# Mutating a helical minibinder against a thiamine pyrophosphate-binding protein

A tyrosine on a helix marks one end of the binding site on this target, a thiamine pyrophosphate-binding protein from Streptosporangium. From there, a surface of leucines and alanines runs toward a partly polar loop. The starting design, an 80-residue minibinder, laid two helices against this site.

Target sequence, possibly one domain of the protein: MDVIAARETERTPVLAEEVFAAGYDFITGVPDSHLAGFLSGLAEHPRAADRYLPGTREDNCVALAAGAYLAGATPLVFMKSAGLGTCVDALTSLALVYRVPLVLMVSWAGHDGRDVPHHNVIGGPAPAVLDALGIPVLRCRLADPAQVAERLRAALRTARSSRIPVAVLCAPEGA

Starting binder: SDEEERIREEYRGKRLLLKARIKALRAHEEDYERRLGPPSPKHDALVKKFIADTEAALDRLLAEYEEAMAEEERRQRRRR

Folding the sequences together gives this model.
């Protein structure tokens, strides 16, 4: 009987579905190859048609999200870790100053191919930049979509309770 | 008063964030076309919808601010 196998296949969660189920309803960011699986599922998701705006600049995406919050949305901003540097002004002058509970989903490519203290998960500057801004960081592995989804739910709770941005720093698969 | 200033500062912050979103949506239109060419009609319509929604939010914010200030003025007069 193929019905059970088809049900299990049809019920296999995709991260895009979990993002909308968590309550995120405005999604923007600059596409990154490490997030390709997530972004492919997002682009095909029925609820993305009027909720997902792919951007071209990470700092602009932060401004889009901060305003979306005031317009009644629950924003999610994705980017690669290198994009954090361009966001410092928008994160400080818009999100932190005005206490906007937005969530950053950050692909962490800094440890890929790096040998300098590799047991140190801080292979690039992303955690240091976020710490200097006072932005709480949750960590996860992109290879574990259920963990990513749980971290995105926890990040939203933390952002709301503390009225600050929160980042989910996602280690790439096989890095 | 302290309460009136709190109401003004809250309004100013919210207004700044909504205006920043409109500015960001306009910048997105310009940057998108420069880097990626003309947007699809669907993408263009979505950006324009977000601009309109944000402008409506600015209108609602102003109305809420004006009512909050008027109510606080009435409270202060009643206490005198």
């Amino acid at each position: 009987m193929d019905v059970i196998a088809a049900r299990e296949t049809e019920r296999t969660p995709v991260l895009a579905e979990e993002v909308f189920a968590a309550g995120y309803d405005f999604i923007t960011g600059v596409p990154d190859s490490h997030l390709a699986g997530f972004l492919s599922g997002l682009a095909e998701h029925p609820r993305a048609a009027d909720r997902y705006l792919p951007g071209t600049r990470e700092d602009n995406c932060v401004a889009l999200a901060a305003g979306a919050y005031l317009a009644g949305a629950t924003p999610l901003v994705f980017m690669k870790s290198a994009g954090l540097g361009t966001c410092v002004d928008a994160l400080t002058s818009l999100a932190l100053v005005y206490r906007v509970p937005l969530v950053l989903m950050v692909s962490w490519a800094g440890h890929d191919g790096r040998d300098v203290p590799h047991h140190n998960v801080i292979g690039g500057p992303a955690p240091a930049v976020l710490d200097a801004l006072g932005i709480p960081v949750l960590r996860c592995r992109l290879a574990d979509p259920a963990q990513v989804a749980e971290r995105l739910r926890a990040a939203l709770r933390t952002a709301r309770s503390s009225r600050i941005p929160v980042a989910v720093l996602c280690a790439p698969e096989g890095a | 008063s302290d309460e009136e200033e709190r109401i003004r500062e809250e309004y100013r912050g919210k207004r700044l964030l909504l205006k920043a979103r409109i500015k960001a949506l306009r910048a997105h239109e310009e940057d998108y076309e420069r880097r990626l060419g003309p947007p699809s009609p669907k993408h263009d319509a979505l950006v324009k919808k977000f601009i309109a929604d944000t402008e409506a939010a600015l209108d609602r914010l102003l109305a809420e601010y004006e009512e909050a200030m008027a109510e606080e003025e009435r409270r202060q007069r009643r206490r005198r």

All structures and binding effects described here were predicted by computation, and none was measured in a laboratory. A script chose the mutations, all in the binder. Each variant was built from and compared with the reference, the best design up to that point.

## 1. L16M and R35F

On the binder's first helix, L16 lay against target Y98 and R35 against target T56. Mutating both was expected to hurt binding. M16 still reached the tyrosine, but F35 made no lasting contact, and binder A24 and V47 lost their contacts with target A63 and L53. Either mutation could have been responsible.

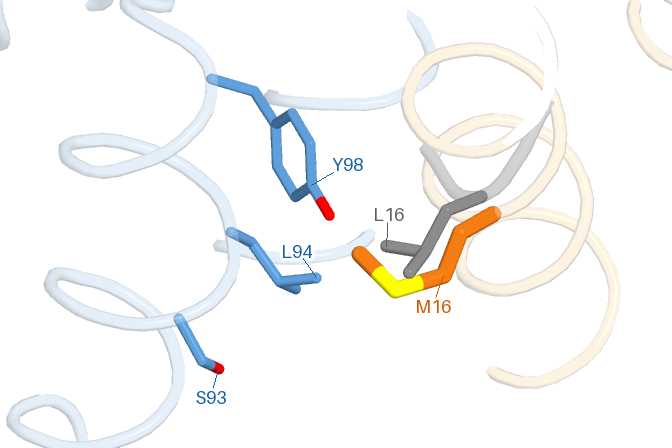
L16M beside target S93, L94 and Y98, with the old side chain gray, the new one orange and target residues blue. Dashes in these pictures mark polar contacts in a single prediction; the text goes by what most predictions agree on, which may be fewer bonds.

## 2. K14L and A20N

K14 and A20, also on the first helix, touched target L70 and L94, respectively. The predicted effect was negative. L14 kept its contact, while N20 only grazed target A63 and L94. A polar amide may have suited that nonpolar spot poorly, though losing the lysine could also have mattered.

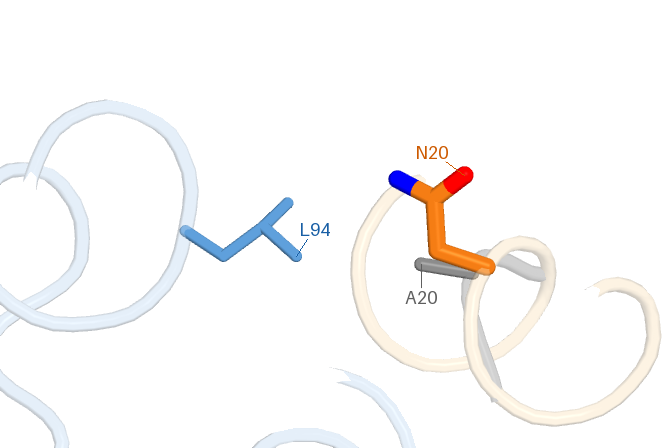
A20N next to target L94.

## 3. R35E and F50I

R35 met target T56, and F50, on the second helix, rested against target F26 and L53. This pair was expected to hurt badly. Both replacements hardly reached those partners. Isoleucine probably could not cover the nonpolar patch as the ring had, although the charge reversal at 35 was not tested separately.

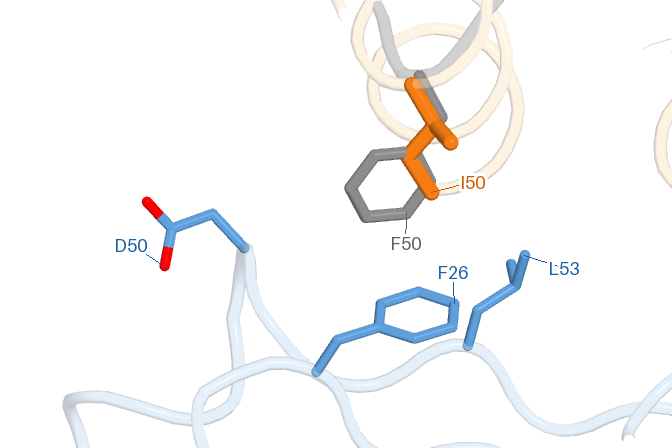
F50I among target F26, D50 and L53.

## 4. A20G and L36N

A20 touched target L94, whereas L36, also on the first helix, had no regular partner on the target. The predicted effect was positive, and the variant became the reference. Neither G20 nor N36 made a lasting contact, so the contacts did not explain the gain. The A24 and V47 contacts lost in variant 1 were lost here too, suggesting that they were dispensable.

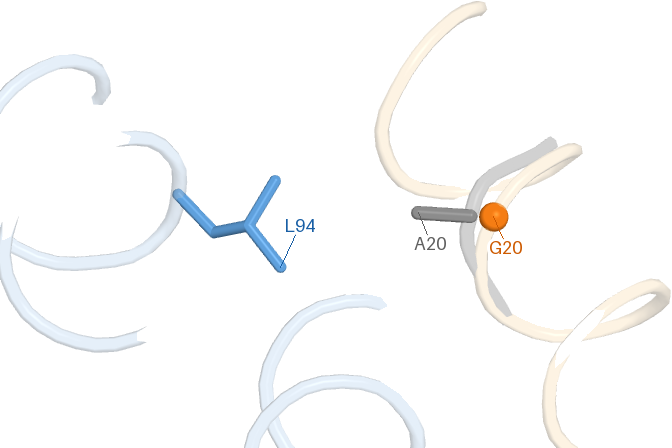
A20G beside target L94.

## 5. A24M and H28F

Midway along the first helix, A24 touched target L64 and hydrogen-bonded through its backbone to target N60, while H28 leaned on target L53. The predicted effect was strongly negative. The binder could not be placed reliably, so its new contacts were unknown. Extra bulk at this close approach may have kept the helix from seating.

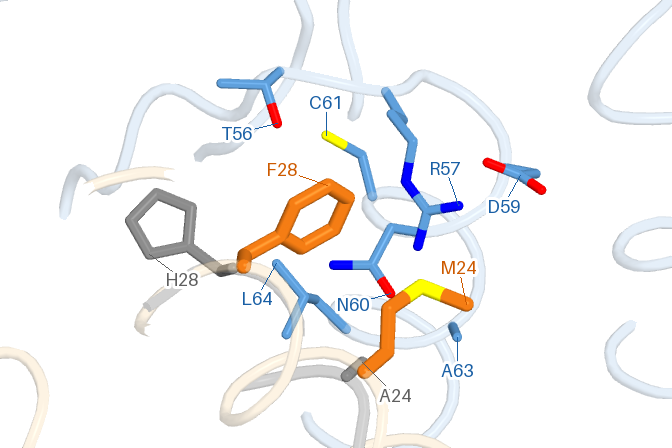
H28F and A24M laid onto the earlier design's pose, near target T56, N60, A63 and L64.

## 6. R35Q and L46A

R35 lay against target T56, and L46, on the second helix, against target D50. Predicted binding was essentially unchanged, and the reference stayed. Q35 still touched the threonine, while A46 only brushed target A49. Binder D31 lost its hydrogen bond to target T56, but new contacts, including binder K42 with target A49, may have compensated.

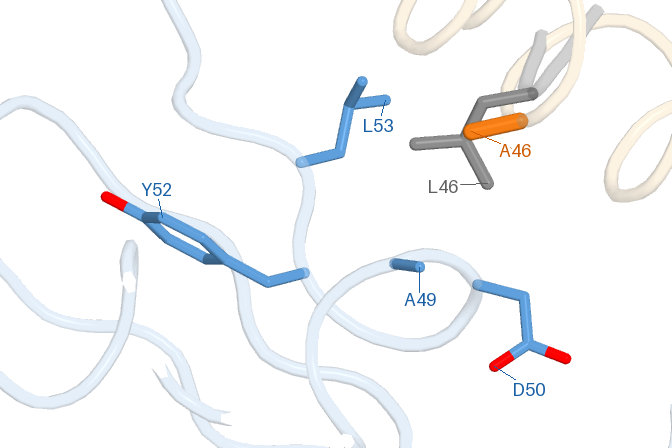
L46A near target A49, D50, Y52 and L53.

## 7. H28N and D53E

H28 rested on target L53, and binder D53, on the second helix, had no consistent target contact. These mutations were expected to help, and both joined A20G and L36N in the reference.

N28 hydrogen-bonded to the backbone of target P54 and T56 and to the T56 side chain. Binder R35 and K49 also gained hydrogen bonds, to the backbone of target T56 and D50, respectively. A small amide that can both donate and accept hydrogen bonds suits a loop's exposed backbone. Since E53 stayed clear of the target, H28N was the likelier cause, though it was never tested alone.

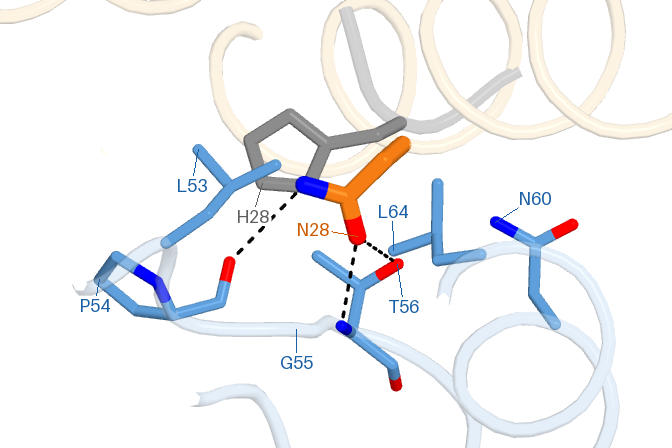
H28N with target L53, P54, G55 and T56.

## 8. L16M and L18F

L16 touched target Y98, and nearby L18 sat against target L70 and A71. Replacing the two leucines was expected to hurt. M16 and F18 kept the same partners, leaving the loss unexplained by contacts. L16M had now appeared in two unfavorable variants, each time with another mutation.

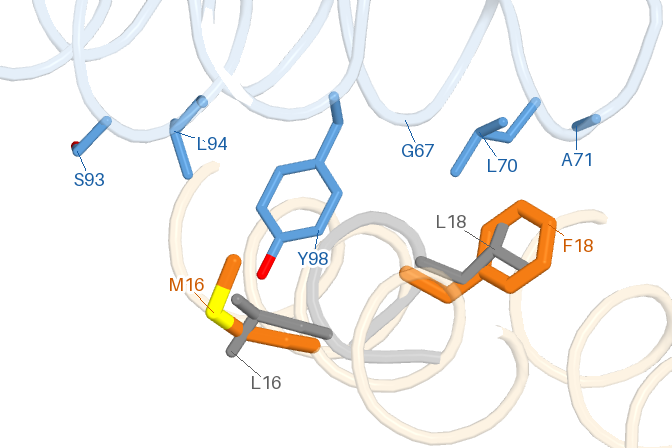
L18F and L16M with target L70, A71, L94 and Y98.

## 9. L25A and L46I

L25, on the first helix, met target L64, and L46 met target D50. The predicted effect was negative. A25 scarcely reached the leucine, and I46 shifted to target A49. Because position 46 had accepted alanine in variant 6, lost nonpolar packing at 25 seemed the more probable cause.

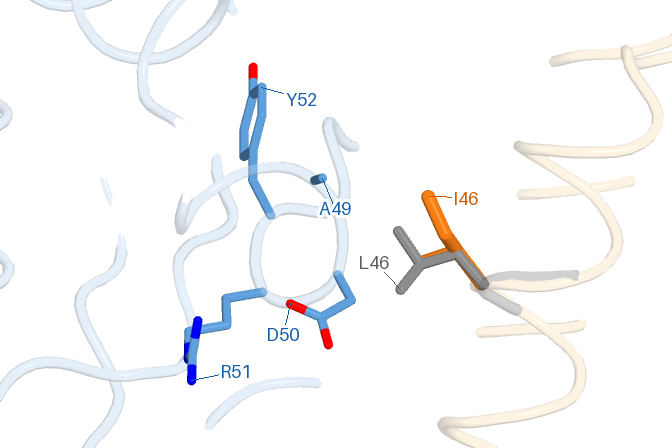
L46I near target A49, D50, R51 and Y52.

## 10. D31H and R35I

Both first-helix residues touched target T56, with D31 hydrogen-bonding to its side chain and R35 to its backbone. The pair was expected to make little difference and was not retained. H31 preserved the side-chain bond and also reached target R57. I35 kept contact without a hydrogen bond, suggesting that the arginine's bond was not essential.

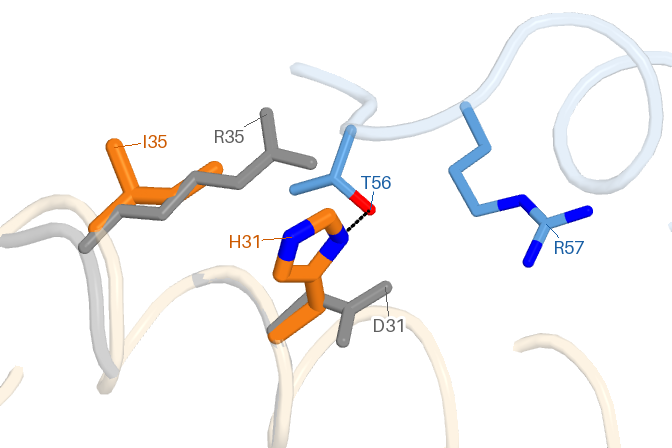
D31H and R35I beside target T56 and R57.

## 11. L18V and F50Q

L18 touched target L70 and A71, while F50 covered target F26, R51 and L53. Together the mutations were expected to hurt. V18 held only target L70, Q50 held only target F26, and binder L16 let go of target Y98. New contacts elsewhere, including a salt bridge from binder K49 to target D50, apparently could not offset the thinner packing.

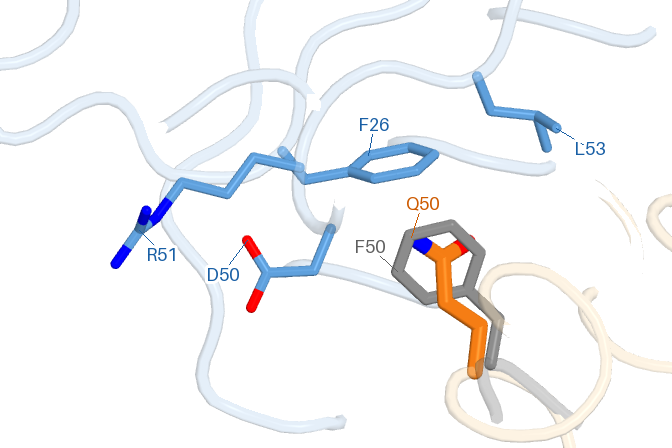
F50Q among target F26, D50, R51 and L53.

## 12. E29R and L46R

E29, on the first helix, only skimmed target L53, and L46 lay against target D50. The predicted effect was neutral, so the reference stood. R29 made no lasting contact. R46 touched target A49 and hydrogen-bonded to the backbone of target A49 and Y52, but binder K49 lost its bond to target D50. The gain and loss may have canceled.

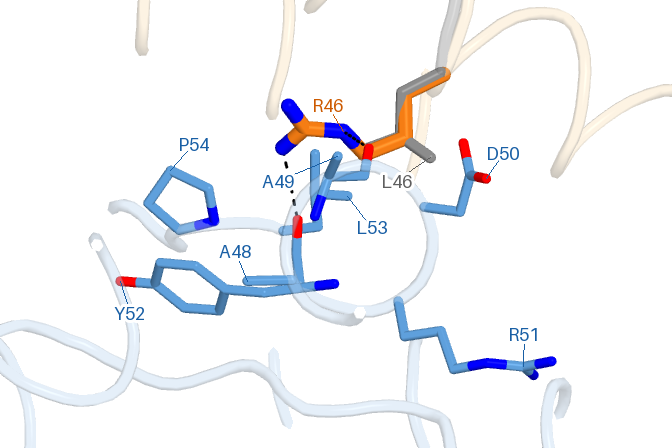
R46 of the L46R mutation alongside target A49, D50, Y52 and L53.

## 13. A27V and R60I

A27, on the first helix, lightly touched target N60, and binder R60, on the second, lightly touched target A71. No appreciable change was predicted, and neither mutation was kept. V27 settled against the asparagine, I60 lost contact, and binder A24 regained target A63. These positions seemed to contribute little.

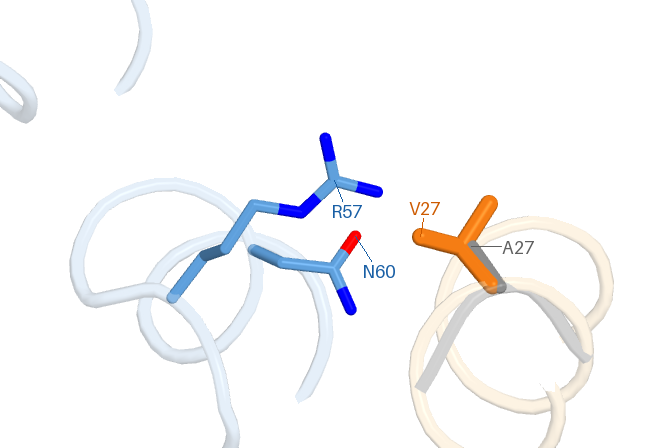
A27V next to target R57 and N60.

## 14. L46E and V47M

On the second helix, L46 touched target D50, and V47 just reached target L53. The predicted effect was negative. E46 moved to target A49, M47 made fuller contact with the leucine, and binder K49 formed a salt bridge with target D50. However, binder N28 and R35 lost their hydrogen bonds to target T56. The longer methionine may have displaced the binder from the loop, or the new acid may have sat poorly near the target's aspartate.

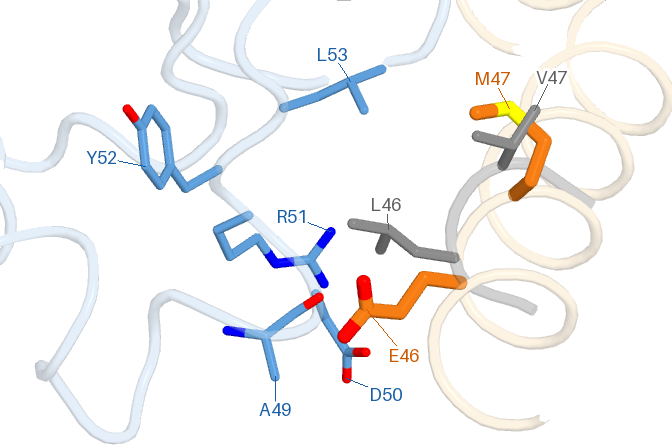
L46E and V47M with target A49, D50 and L53.

## 15. L46A and K49R

Both second-helix residues touched target D50, and K49 also hydrogen-bonded to its backbone. This variant was expected neither to help nor to hurt, and the reference was kept. R49 formed a salt bridge with the aspartate, A46 grazed target A49, and binder H43 reached target P54. Solvent exposure may have limited the value of the charge pair.

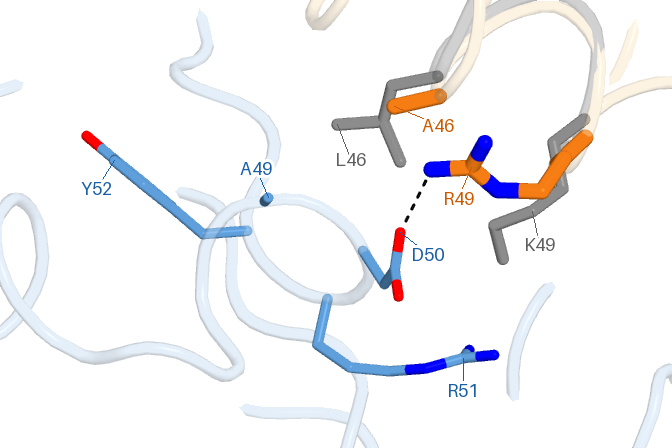
L46A and K49R near target A49, D50, R51 and Y52.

## 16. G13M and R21L

On the first helix, G13 made only faint contact with target Y98. R21 stretched across target L64, G67 and A68 and hydrogen-bonded to the backbone of that leucine. A large negative effect was predicted.

M13 reached the tyrosine, but L21 lost both the hydrogen bond and target A68, and binder K49 came close to the like-charged target R51. Arginine offers a long nonpolar stem with a hydrogen-bonding tip, and leucine can imitate only the stem. That was a plausible cause, although G13M could have contributed.

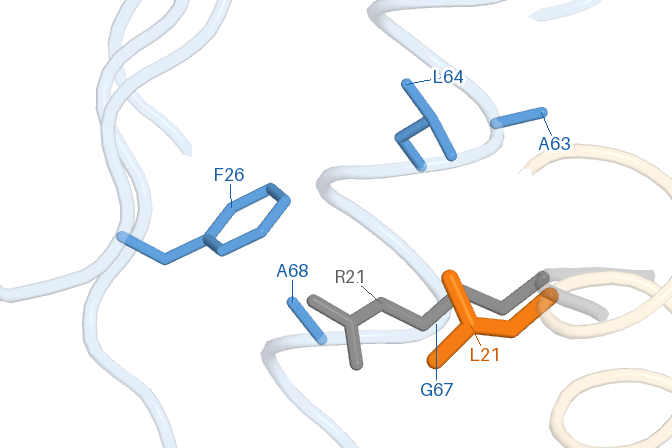
R21L against target L64, G67 and A68.

## 17. K14I and E29V

K14 lay on target L70, and E29 brushed target L53. The mutations were expected to hurt. I14 kept its partner and V29 had none, while binder N28 and R35 again lost their hydrogen bonds to target T56. Two β-branched residues, which favor helices less, may have shifted the first helix.

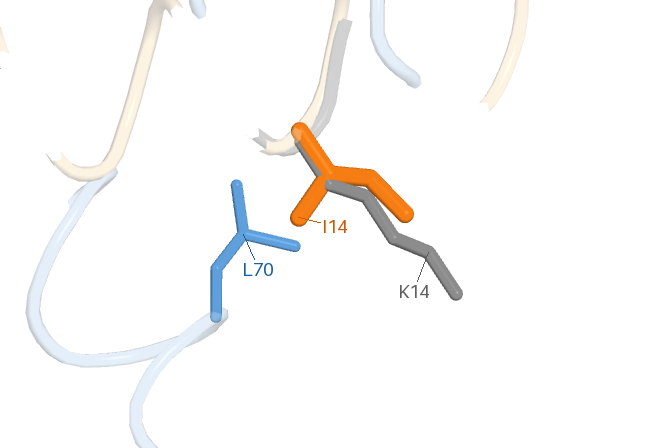
K14I beside target L70.

## 18. K14R and Y32W

K14 touched target L70, and Y32, farther along the same helix, made slight contact with target T56. Predicted binding stayed about level, leaving the reference in place. R14 kept its partner but approached the like-charged target R163. W32 rested on target P54, and binder L16 lost target Y98. Taken with variants 2 and 17, this hinted that position 14 preferred a long, basic side chain.

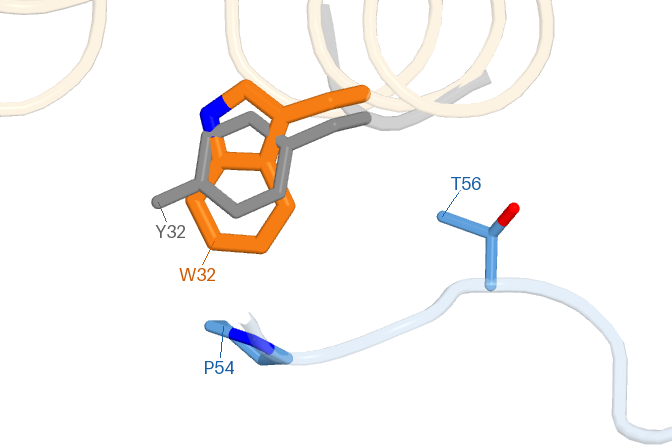
Y32W near target P54 and T56.

## The final design

The best design was variant 7, carrying A20G, H28N, L36N and D53E. It was predicted to bind far better than the start, and its interface was modelled with confidence.

Final binder: SDEEERIREEYRGKRLLLKGRIKALRANEEDYERRNGPPSPKHDALVKKFIAETEAALDRLLAEYEEAMAEEERRQRRRR

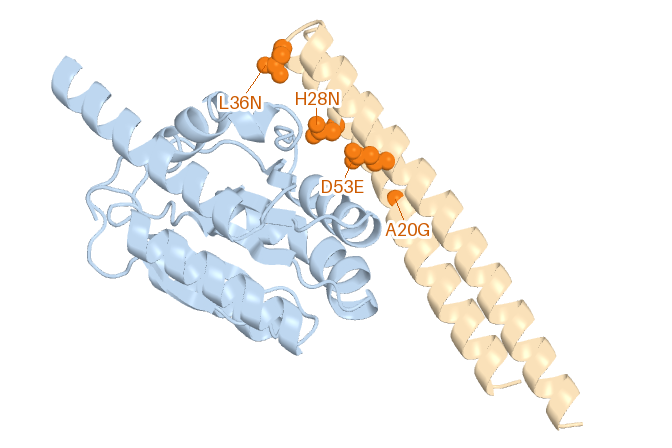
The final complex, with the target pale blue, the binder pale orange and the side chains that differ from the start as orange spheres.

## What the target wants from a binder

The predictions favor nonpolar cover for the target's helical surface. Binder L16, L17, L18 and L25 supplied it across target L64, L70, A71, L94 and Y98, with A57 also meeting target A71. They favor arginine at binder 21, reaching the backbone of target L64, and an aromatic ring at 50, over target F26 and L53. Small residues appear to suit 20 and 24, and lysine or arginine 14.

At the target's P54–T56 loop, the predictions favor compact hydrogen-bonding side chains, chiefly asparagine at binder 28, supported by aspartate or histidine at 31. Positions 35 and 46 accepted several side chains, though variants with an acid at either fared worse, and extra bonds near target D50 brought no net predicted gain.

Because mutations came in pairs, these assignments remain inferences. The predictions argue most strongly against adding bulk at binder 24 and 28, replacing R21, or giving up the F50 ring, and also against changes that break the hydrogen bonds between binder N28 and target T56.